Reshaping a minibinder for an Mth938-like domain

The target is an Mth938-like domain-containing protein.

Target sequence: MDITPLISENKNLINGYREGKFLVNNQEYCGSIIIFPEKVIKLKESDINSKEYFESFLTEEIEILLIGTGKTRNILSSSVKSYLMEQKGLNFEFMTTGSACRTHNILISEDRFVVSYLIAI

Starting minibinder: HPLIGRIRRLLEEIRGILAELRAAPDNEDTDDSIPDWLDAALFRAKLYRNEIERRGGLTPEEQAELDRLTAQLEEAKRELNRIIGEKEARYAQ

The predicted pose of the binder on its target:
Amino acid sequence: MDITPLISENKNLINGYREGKFLVNNQEYCGSIIIFPEKVIKLKESDINSKEYFESFLTEEIEILLIGTGKTRNILSSSVKSYLMEQKGLNFEFMTTGSACRTHNILISEDRFVVSYLIAI
Amino acid sequence: HPLIGRIRRLLEEIRGILAELRAAPDNEDTDDSIPDWLDAALFRAKLYRNEIERRGGLTPEEQAELDRLTAQLEEAKRELNRIIGEKEARYAQ
């Protein structure tokens, strides 16, 4: 009997990350992106480290926010971190973009509502 | 409690990898993805803990176990940060 779980839905899985590019569901994205359950959006330079950008997309239904900060772990800015800490019920973490990609895929396989904000560097 | 069980198993995995990192020589064979994997595992444990706390209803025994596991996870995170910091200090020389 096969007991291996299957990913039965069309989810935004990250199939690759290298050289500043992401492969998400067989589509290549150059540069930084944000991945929602139903869409992938390119981040503009002005969206990087922008508290206002986080304010613009965060809703109460977003359970988990992964923040990939590039090749090394960083805290983006203190204003972004403070804003995120004020969002009750939000689980967030800053990690390398590679870590964020691995964590994203695991959580998607657990049917979690995850948004991944991924800086390409 | 099933979520407490998940945290316990994750902690065993984290401890195994930390022991591997501590035992490895200071050579170039350390896989750079291992700290990222540990980081991801620690975050998943945090998620399960937060879910347990949101649901409530633990027996005193279950609460005591969760408290012990939380302290052990925090120790594991400090050890990971120590290993990363030592590696970064070496490269800065």

All structures here are computed, and each outcome is a prediction of how binding changes rather than a measurement.

1. What does D36A do to the starting design, our first incumbent? D36, on the binder's second helix, hydrogen-bonds to the target's T96 and rests against S99, with a backbone hydrogen bond there too. The predicted effect is positive, and the mutant becomes the incumbent. Alanine keeps touching S99 but gives up both bonds. The binder's D39 now hydrogen-bonds to that serine, and its L47 reaches the target's R112. A small, uncharged side chain may let the helix settle closer without the cost of burying a carboxylate.

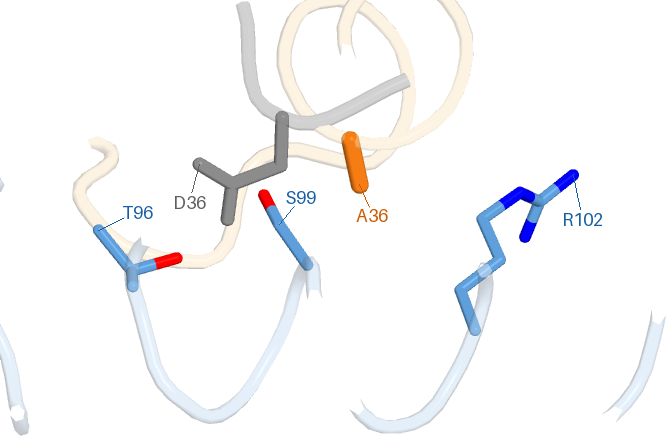
D36A beside the target's T96, S99 and R102, with the old side chain gray, the new one orange and target residues blue. The close-ups each come from a single predicted structure, whose polar contacts are dashed; some don't hold up in repeat predictions, and the text doesn't count them.

2. How does W37R fare at the next position along? The binder's tryptophan only grazes the target's R102. The modelled interface improves, so W37R is carried forward. The new arginine lies against R102 despite their like charges. Elsewhere, the binder's D29 picks up the target's Y17, K71 and T96, while L47 lets go of R112. Arginines can stack their flat ends together, which might help, but the contacts offer no firm explanation.

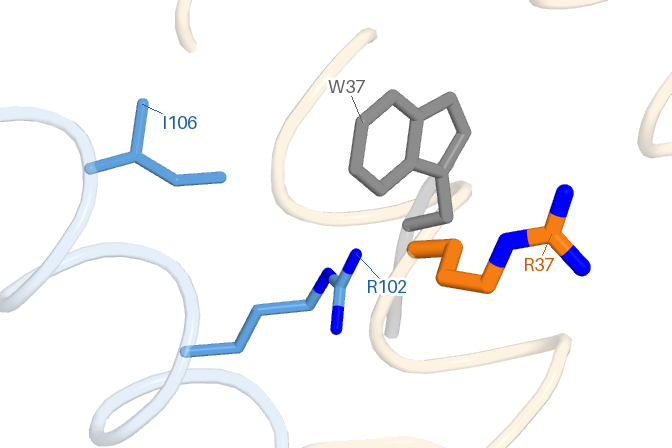
W37R with the target's R102 and I106.

3. What comes of F43M/R44I/L47A, all on the second helix? F43 nestles in a largely hydrophobic target patch made of I64, L66, N91, F92, E93, M95, T103 and L107. R44 touches the target's I106 and forms a salt bridge with E110, while L47 covers I64, N91 and L107. The mutant is predicted to be severely damaging and is dropped. Methionine misses M95, T103 and L107, isoleucine touches L107 and E110 without a salt bridge, and alanine scarcely reaches N91. Lost hydrophobic burial and a lost charge pair could both contribute.

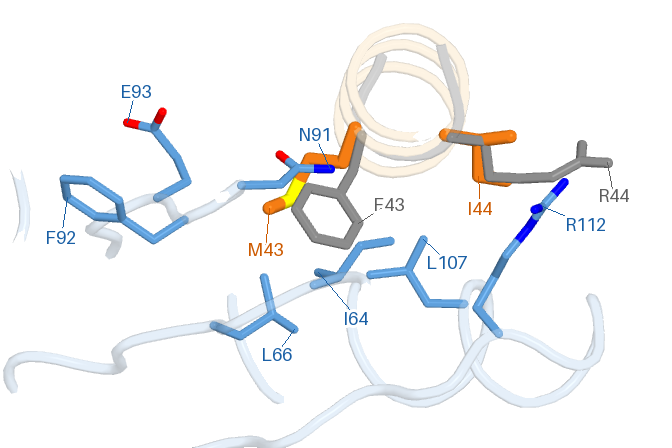
F43M and R44I, with the incumbent overlaid on the mutant's model, near target residues including I64, L66, F92 and L107.

4. And D29E/T30I/F43V? The binder's D29 hydrogen-bonds to the target's Y17, T96 and G98 backbone and leans on K71. T30 brushes G98 and S99, and F43 fills the hydrophobic patch. The predicted effect is negative, and the incumbent stays. Neither E29 nor I30 holds a lasting contact, and the binder's D31 and A40 lose the target's R102. Valine retains I64, E93, T103 and L107 but not L66, N91, F92 or M95. It is probably too short for the patch, though the other substitutions may share the blame.

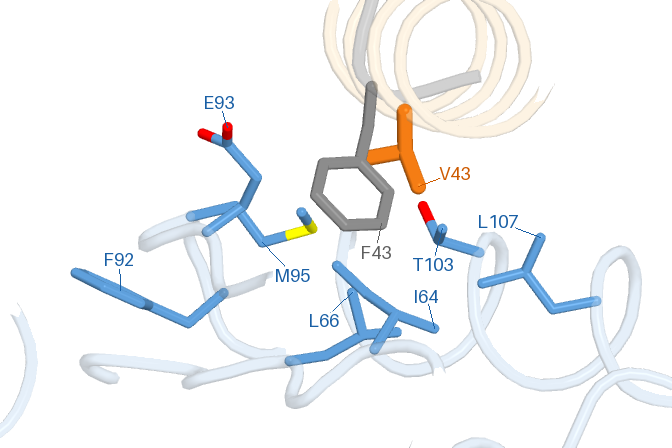
F43V among the target's I64, L66, F92, E93, M95, T103 and L107.

5. What happens with N81Y, on the binder's third helix? The asparagine makes only glancing contact with the target's R73. The substitution is predicted to be tolerated, with no clear gain, and is not adopted. Tyrosine does settle against R73. Aromatic rings are common partners for arginine, but this added contact seems to count for little on its own.

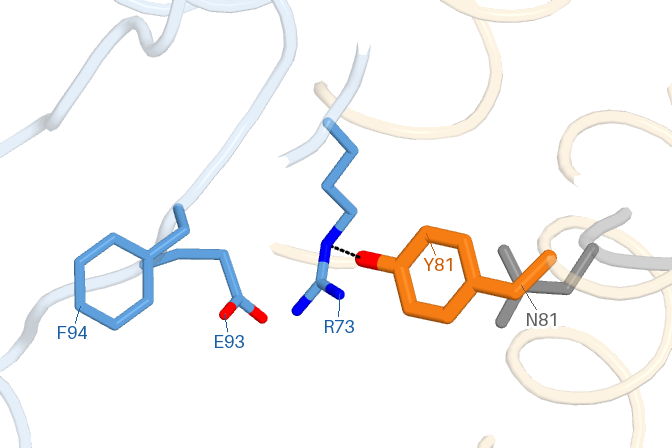
N81Y near the target's R73, E93 and F94.

6. How does the interface respond to D39N/F43W/L47F? The binder's D39 forms a salt bridge with the target's R73 and a hydrogen bond with S99, while F43 and L47 share the patch around the target's I64 and L107. The modelled interface deteriorates sharply, and the mutant is discarded. It cannot be placed on the target with confidence, so there are no new contacts to interpret. Two bulkier side chains may crowd the patch just as the charge that paired with R73 is removed.

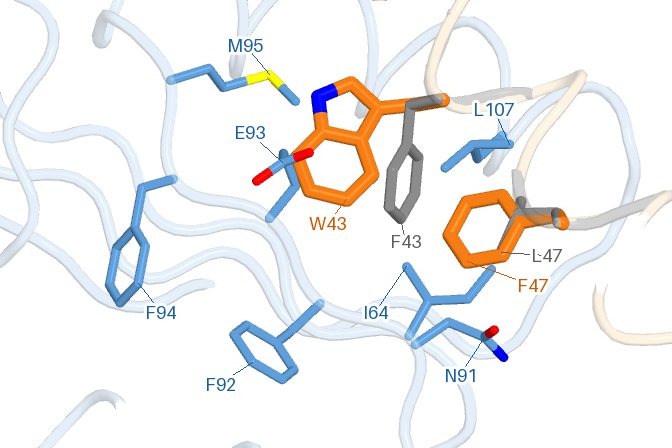
F43W and L47F, with the mutant overlaid on the incumbent's pose, near target residues including I64, F92, M95 and L107.

7. What about adding a charge with A41D? This alanine is on the second helix but has no persistent contact with the target. The predicted effect is neutral, so the incumbent remains. Aspartate finds no partner either. The binder's L47 regains the target's R112, and D29 loses Y17, K71 and T96. Since this leaves the outcome about the same, those D29 contacts probably contribute little.

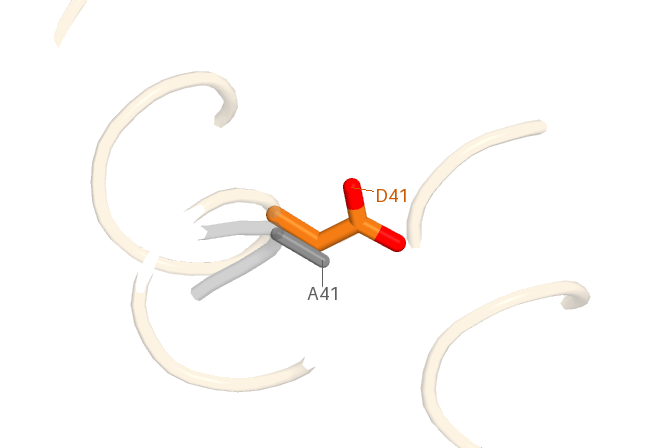
A41D, with no target residue near enough to be drawn.

8. What does L47Y do by itself? The binder's leucine sits against the target's I64, N91 and L107. The predicted effect is strongly negative, and leucine stays. Tyrosine keeps I64 and N91 and hydrogen-bonds to R112, but it loses L107. The binder's Y48 gains a hydrogen bond to the target's E110, its R6 comes close to the like-charged R112, and D29's contacts lapse. The likely lesson is that new hydrogen bonds do not make up for a compact hydrophobic side chain that fits against L107.

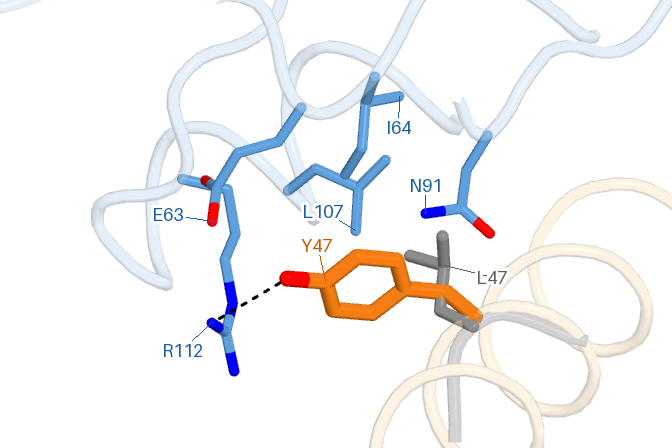
L47Y with the target's E63, I64, N91, L107 and R112.

9. Where does D39Y/R54K/K77E lead? D39 engages the target's R73 and S99, R54 has no regular partner, and K77, on the third helix, forms a salt bridge with the target's E93. The combination is predicted to be damaging and is set aside. The binder shifts on the target. Y39 touches R73 without a salt bridge, E77 makes no stable contact, and D29's contacts disappear. New salt bridges join the binder's K54 and R6 to the target's E63 and E110, respectively, but apparently cannot offset the original charge pairs.

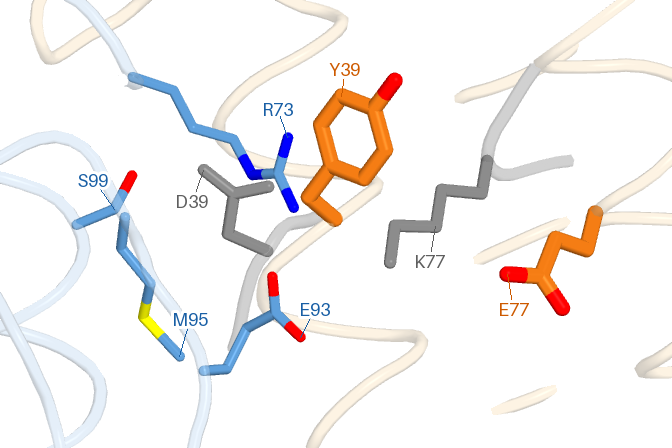
D39Y and K77E near the target's R73, E93, M95 and S99.

10. What follows from P35A/L38A/N81Y? On the second helix, P35 skims the target's R73 and S99, and L38 has no lasting contact. On the third, N81 just reaches R73. This mutant is predicted to be advantageous and takes over as the incumbent, retaining D36A and W37R. A35 still brushes R73, A38 remains out of contact, Y81 lies against R73, and D29's contacts are lost. N81Y alone was neutral, so the gain presumably involves one or both alanines, possibly together with the tyrosine. Replacing proline may steady the helix, but the contacts do not settle the matter.

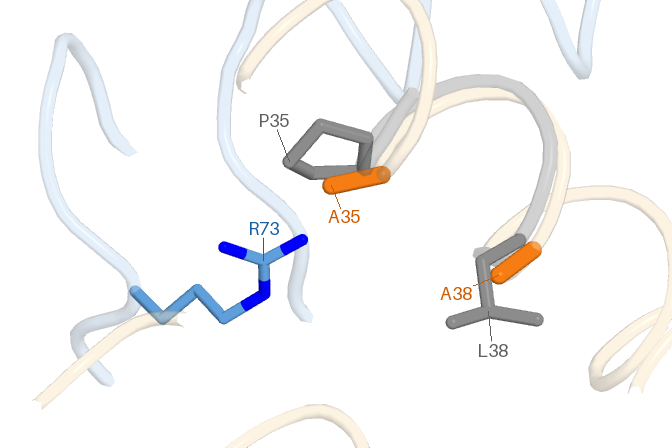
P35A and L38A with the target's R73.

11. Does E88Q make a difference? E88 lies late in the binder's third helix and holds no steady contact with the target. The modelled interface is essentially unchanged, and the substitution is not kept. Glutamine just brushes the target's T72, probably too lightly to matter.

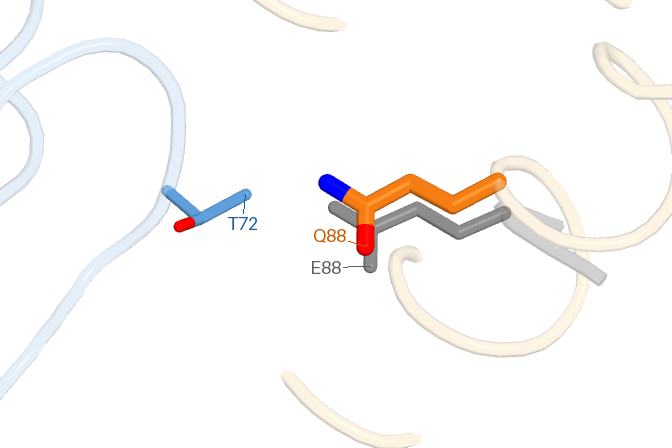
E88Q near the target's T72.

12. What is the result of F43Y/R44Y/L47E? The binder's F43 and L47 cover the hydrophobic patch, and R44 meets the target's I106 and E110. The modelled interface deteriorates badly, leaving the incumbent in place. The binder adopts a different pose, with Y43 on the target's K11, L13 and S109, Y44 on S8, L13 and N15, and E47 on I7. Burying a hydroxyl and a carboxylate in the original patch would be costly, which, along with the lost arginine, may explain the move.

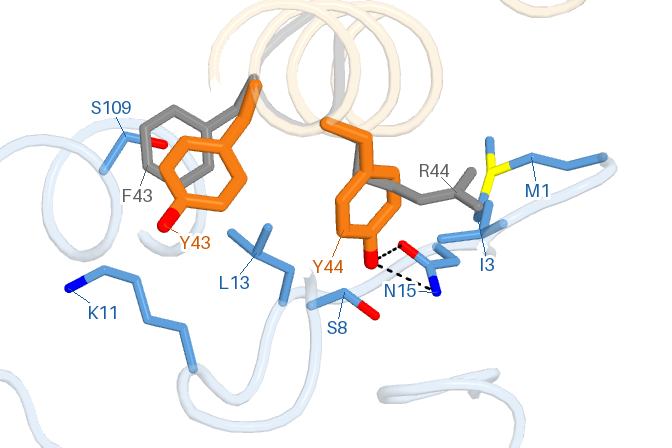
F43Y and R44Y, with the incumbent overlaid on the mutant's model, near target residues including S8, K11, L13, N15 and S109.

13. How about A71G? The binder's A71 belongs to the third helix and makes no sustained contact with the target. The predicted effect is negligible, so alanine is retained. Glycine makes no contact either. It tends to loosen helices, but any such cost is not apparent in the modelled binding.

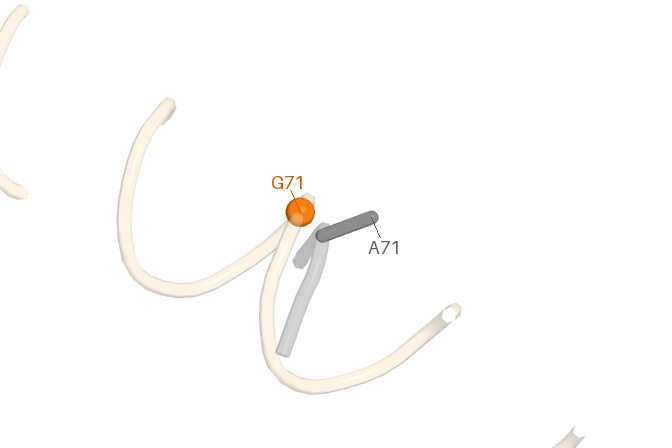
A71G, with no target residue within drawing range.

14. What does A36L/D39E/R44I bring? The binder's A36 rests on the target's S99 and R102, D39 pairs with R73 and bonds to S99, and R44 touches I106 while pairing with E110. The mutant is predicted to be highly damaging and goes no further. Leucine contacts G98 and S99 but not R102. Glutamate keeps the S99 bond yet loses R73, despite carrying the same charge as before. Isoleucine keeps only I106. The missing salt bridges are plausible causes, as is extra bulk at position 36, and this mutant cannot separate them.

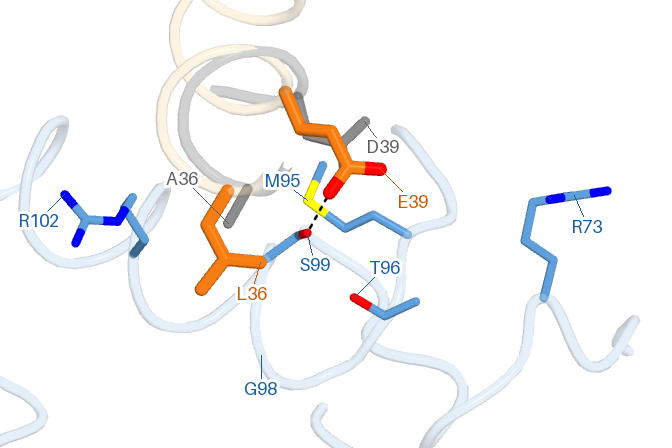
A36L and D39E near the target's R73, M95, T96, G98, S99 and R102.

15. What changes with Y48H? In the incumbent, this second-helix tyrosine has only a faint contact with the target's R112. Histidine is predicted to be tolerated but offers no advantage, so tyrosine stays. The new ring touches R112 just as lightly, suggesting that position 48 lies at the margin of the interface.

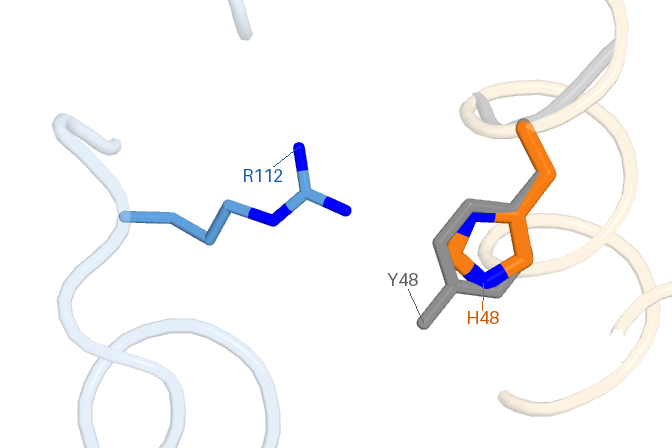
Y48H beside the target's R112.

16. How does L47A/Y48N/Y81I turn out? The binder's L47 contacts the target's I64, N91 and L107, Y48 grazes R112, and Y81 lies along R73. The predicted effect is heavily negative, and the mutant is rejected. No reliable pose emerges. Losing L47 is the leading suspect, since positions 48 and 81 have each been exchanged alone with little effect, though not for these residues. Alanine would probably leave the target's I64 and L107 poorly covered.

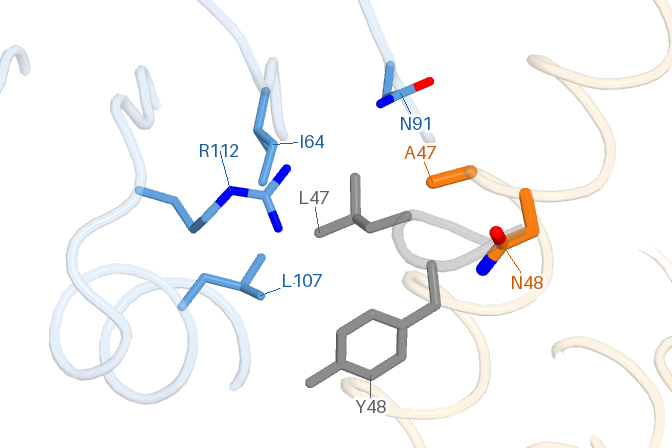
L47A and Y48N with the target's I64, N91, L107 and R112.

17. What does a longer acid do in D32E? The binder's D32, early in the second helix, has no consistent target partner. Predicted binding stays about level, and the incumbent holds. Glutamate does reach the target's T96 and forms a hydrogen bond. Such a bond may simply replace one with water, for little net gain.

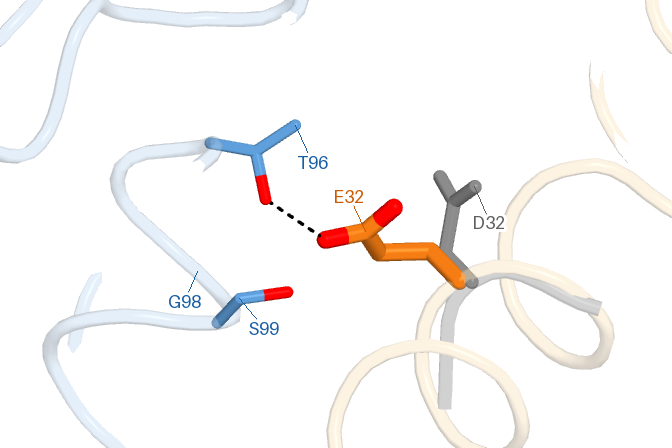
D32E near the target's T96, G98 and S99.

18. Does G85A have an effect? This glycine in the binder's third helix has no settled contact with the target. The modelled interface neither improves nor deteriorates appreciably, and G85A is left out. Alanine generally suits a helix better, but it too stays clear of the target, which may be why so little changes.

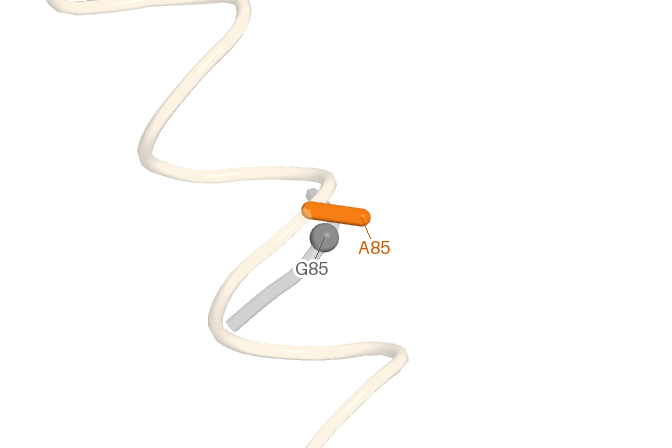
G85A, with no target residue close enough to show.

19. What does N50R offer? N50, on the binder's second helix, hydrogen-bonds to the target's N91. The substitution is predicted to be tolerated, without displacing the incumbent. Arginine preserves the hydrogen bond and also lies against N91, while the binder's E28 and D32 gain contacts with the target's K71, the latter a salt bridge. Either polar side chain seems able to serve N91, and the extra contacts bring no evident benefit.

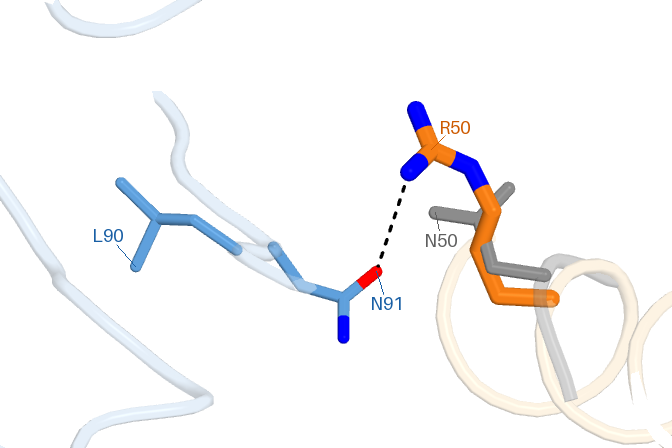
N50R with the target's L90 and N91.

The best design overall is the mutant from trial 10, which differs from the start by P35A/D36A/W37R/L38A/N81Y. Its predicted binding is far better than the starting design's, and its interface is modelled with confidence.

Final sequence: HPLIGRIRRLLEEIRGILAELRAAPDNEDTDDSIAARADAALFRAKLYRNEIERRGGLTPEEQAELDRLTAQLEEAKRELYRIIGEKEARYAQ

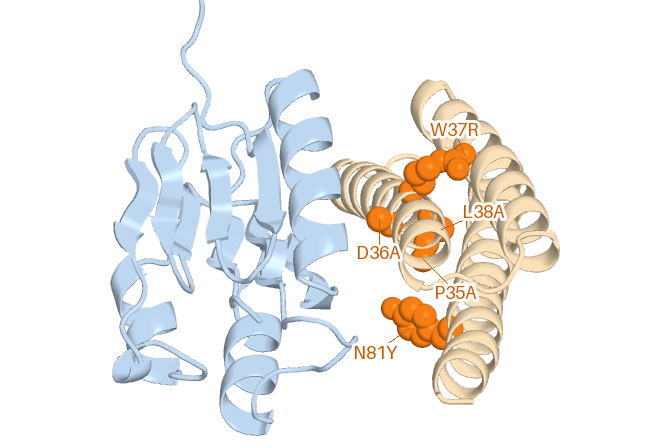
The final complex, with the target pale blue, the binder pale orange and the side chains that differ from the start shown as orange spheres.

So what does this target want from a binder? The predictions favor a helix that lays phenylalanine at position 43 and leucine at 47 into the target patch around I64, L66, F92, M95 and L107. Every mutant that changes either residue fares worse, whether the replacement is smaller, larger or more polar. The evidence is most direct for L47, because F43 is only ever changed alongside other residues.

Around that core, the models favor keeping the binder's charge pairs: D39 with the target's R73, R44 with E110, and K46 and K77 with E93. Mutants that replace D39, R44 or K77 all lose ground, although none isolates a single pair and K46 is untested. Position 50 accepts asparagine or arginine as a hydrogen-bonding partner for the target's N91, and the binder's A40 rests on T103.

Near the target's S99 and R102, the predictions prefer alanine to aspartate at binder position 36 and arginine to tryptophan at 37. Alanines at 35 and 38 and a tyrosine at 81, against the target's R73, are favored as a group. The single substitutions tried at binder positions 32, 41, 48, 71, 85 and 88 change little. Above all, the predictions argue against giving up the hydrophobic fit or the established salt bridges in exchange for new polar contacts at the edge.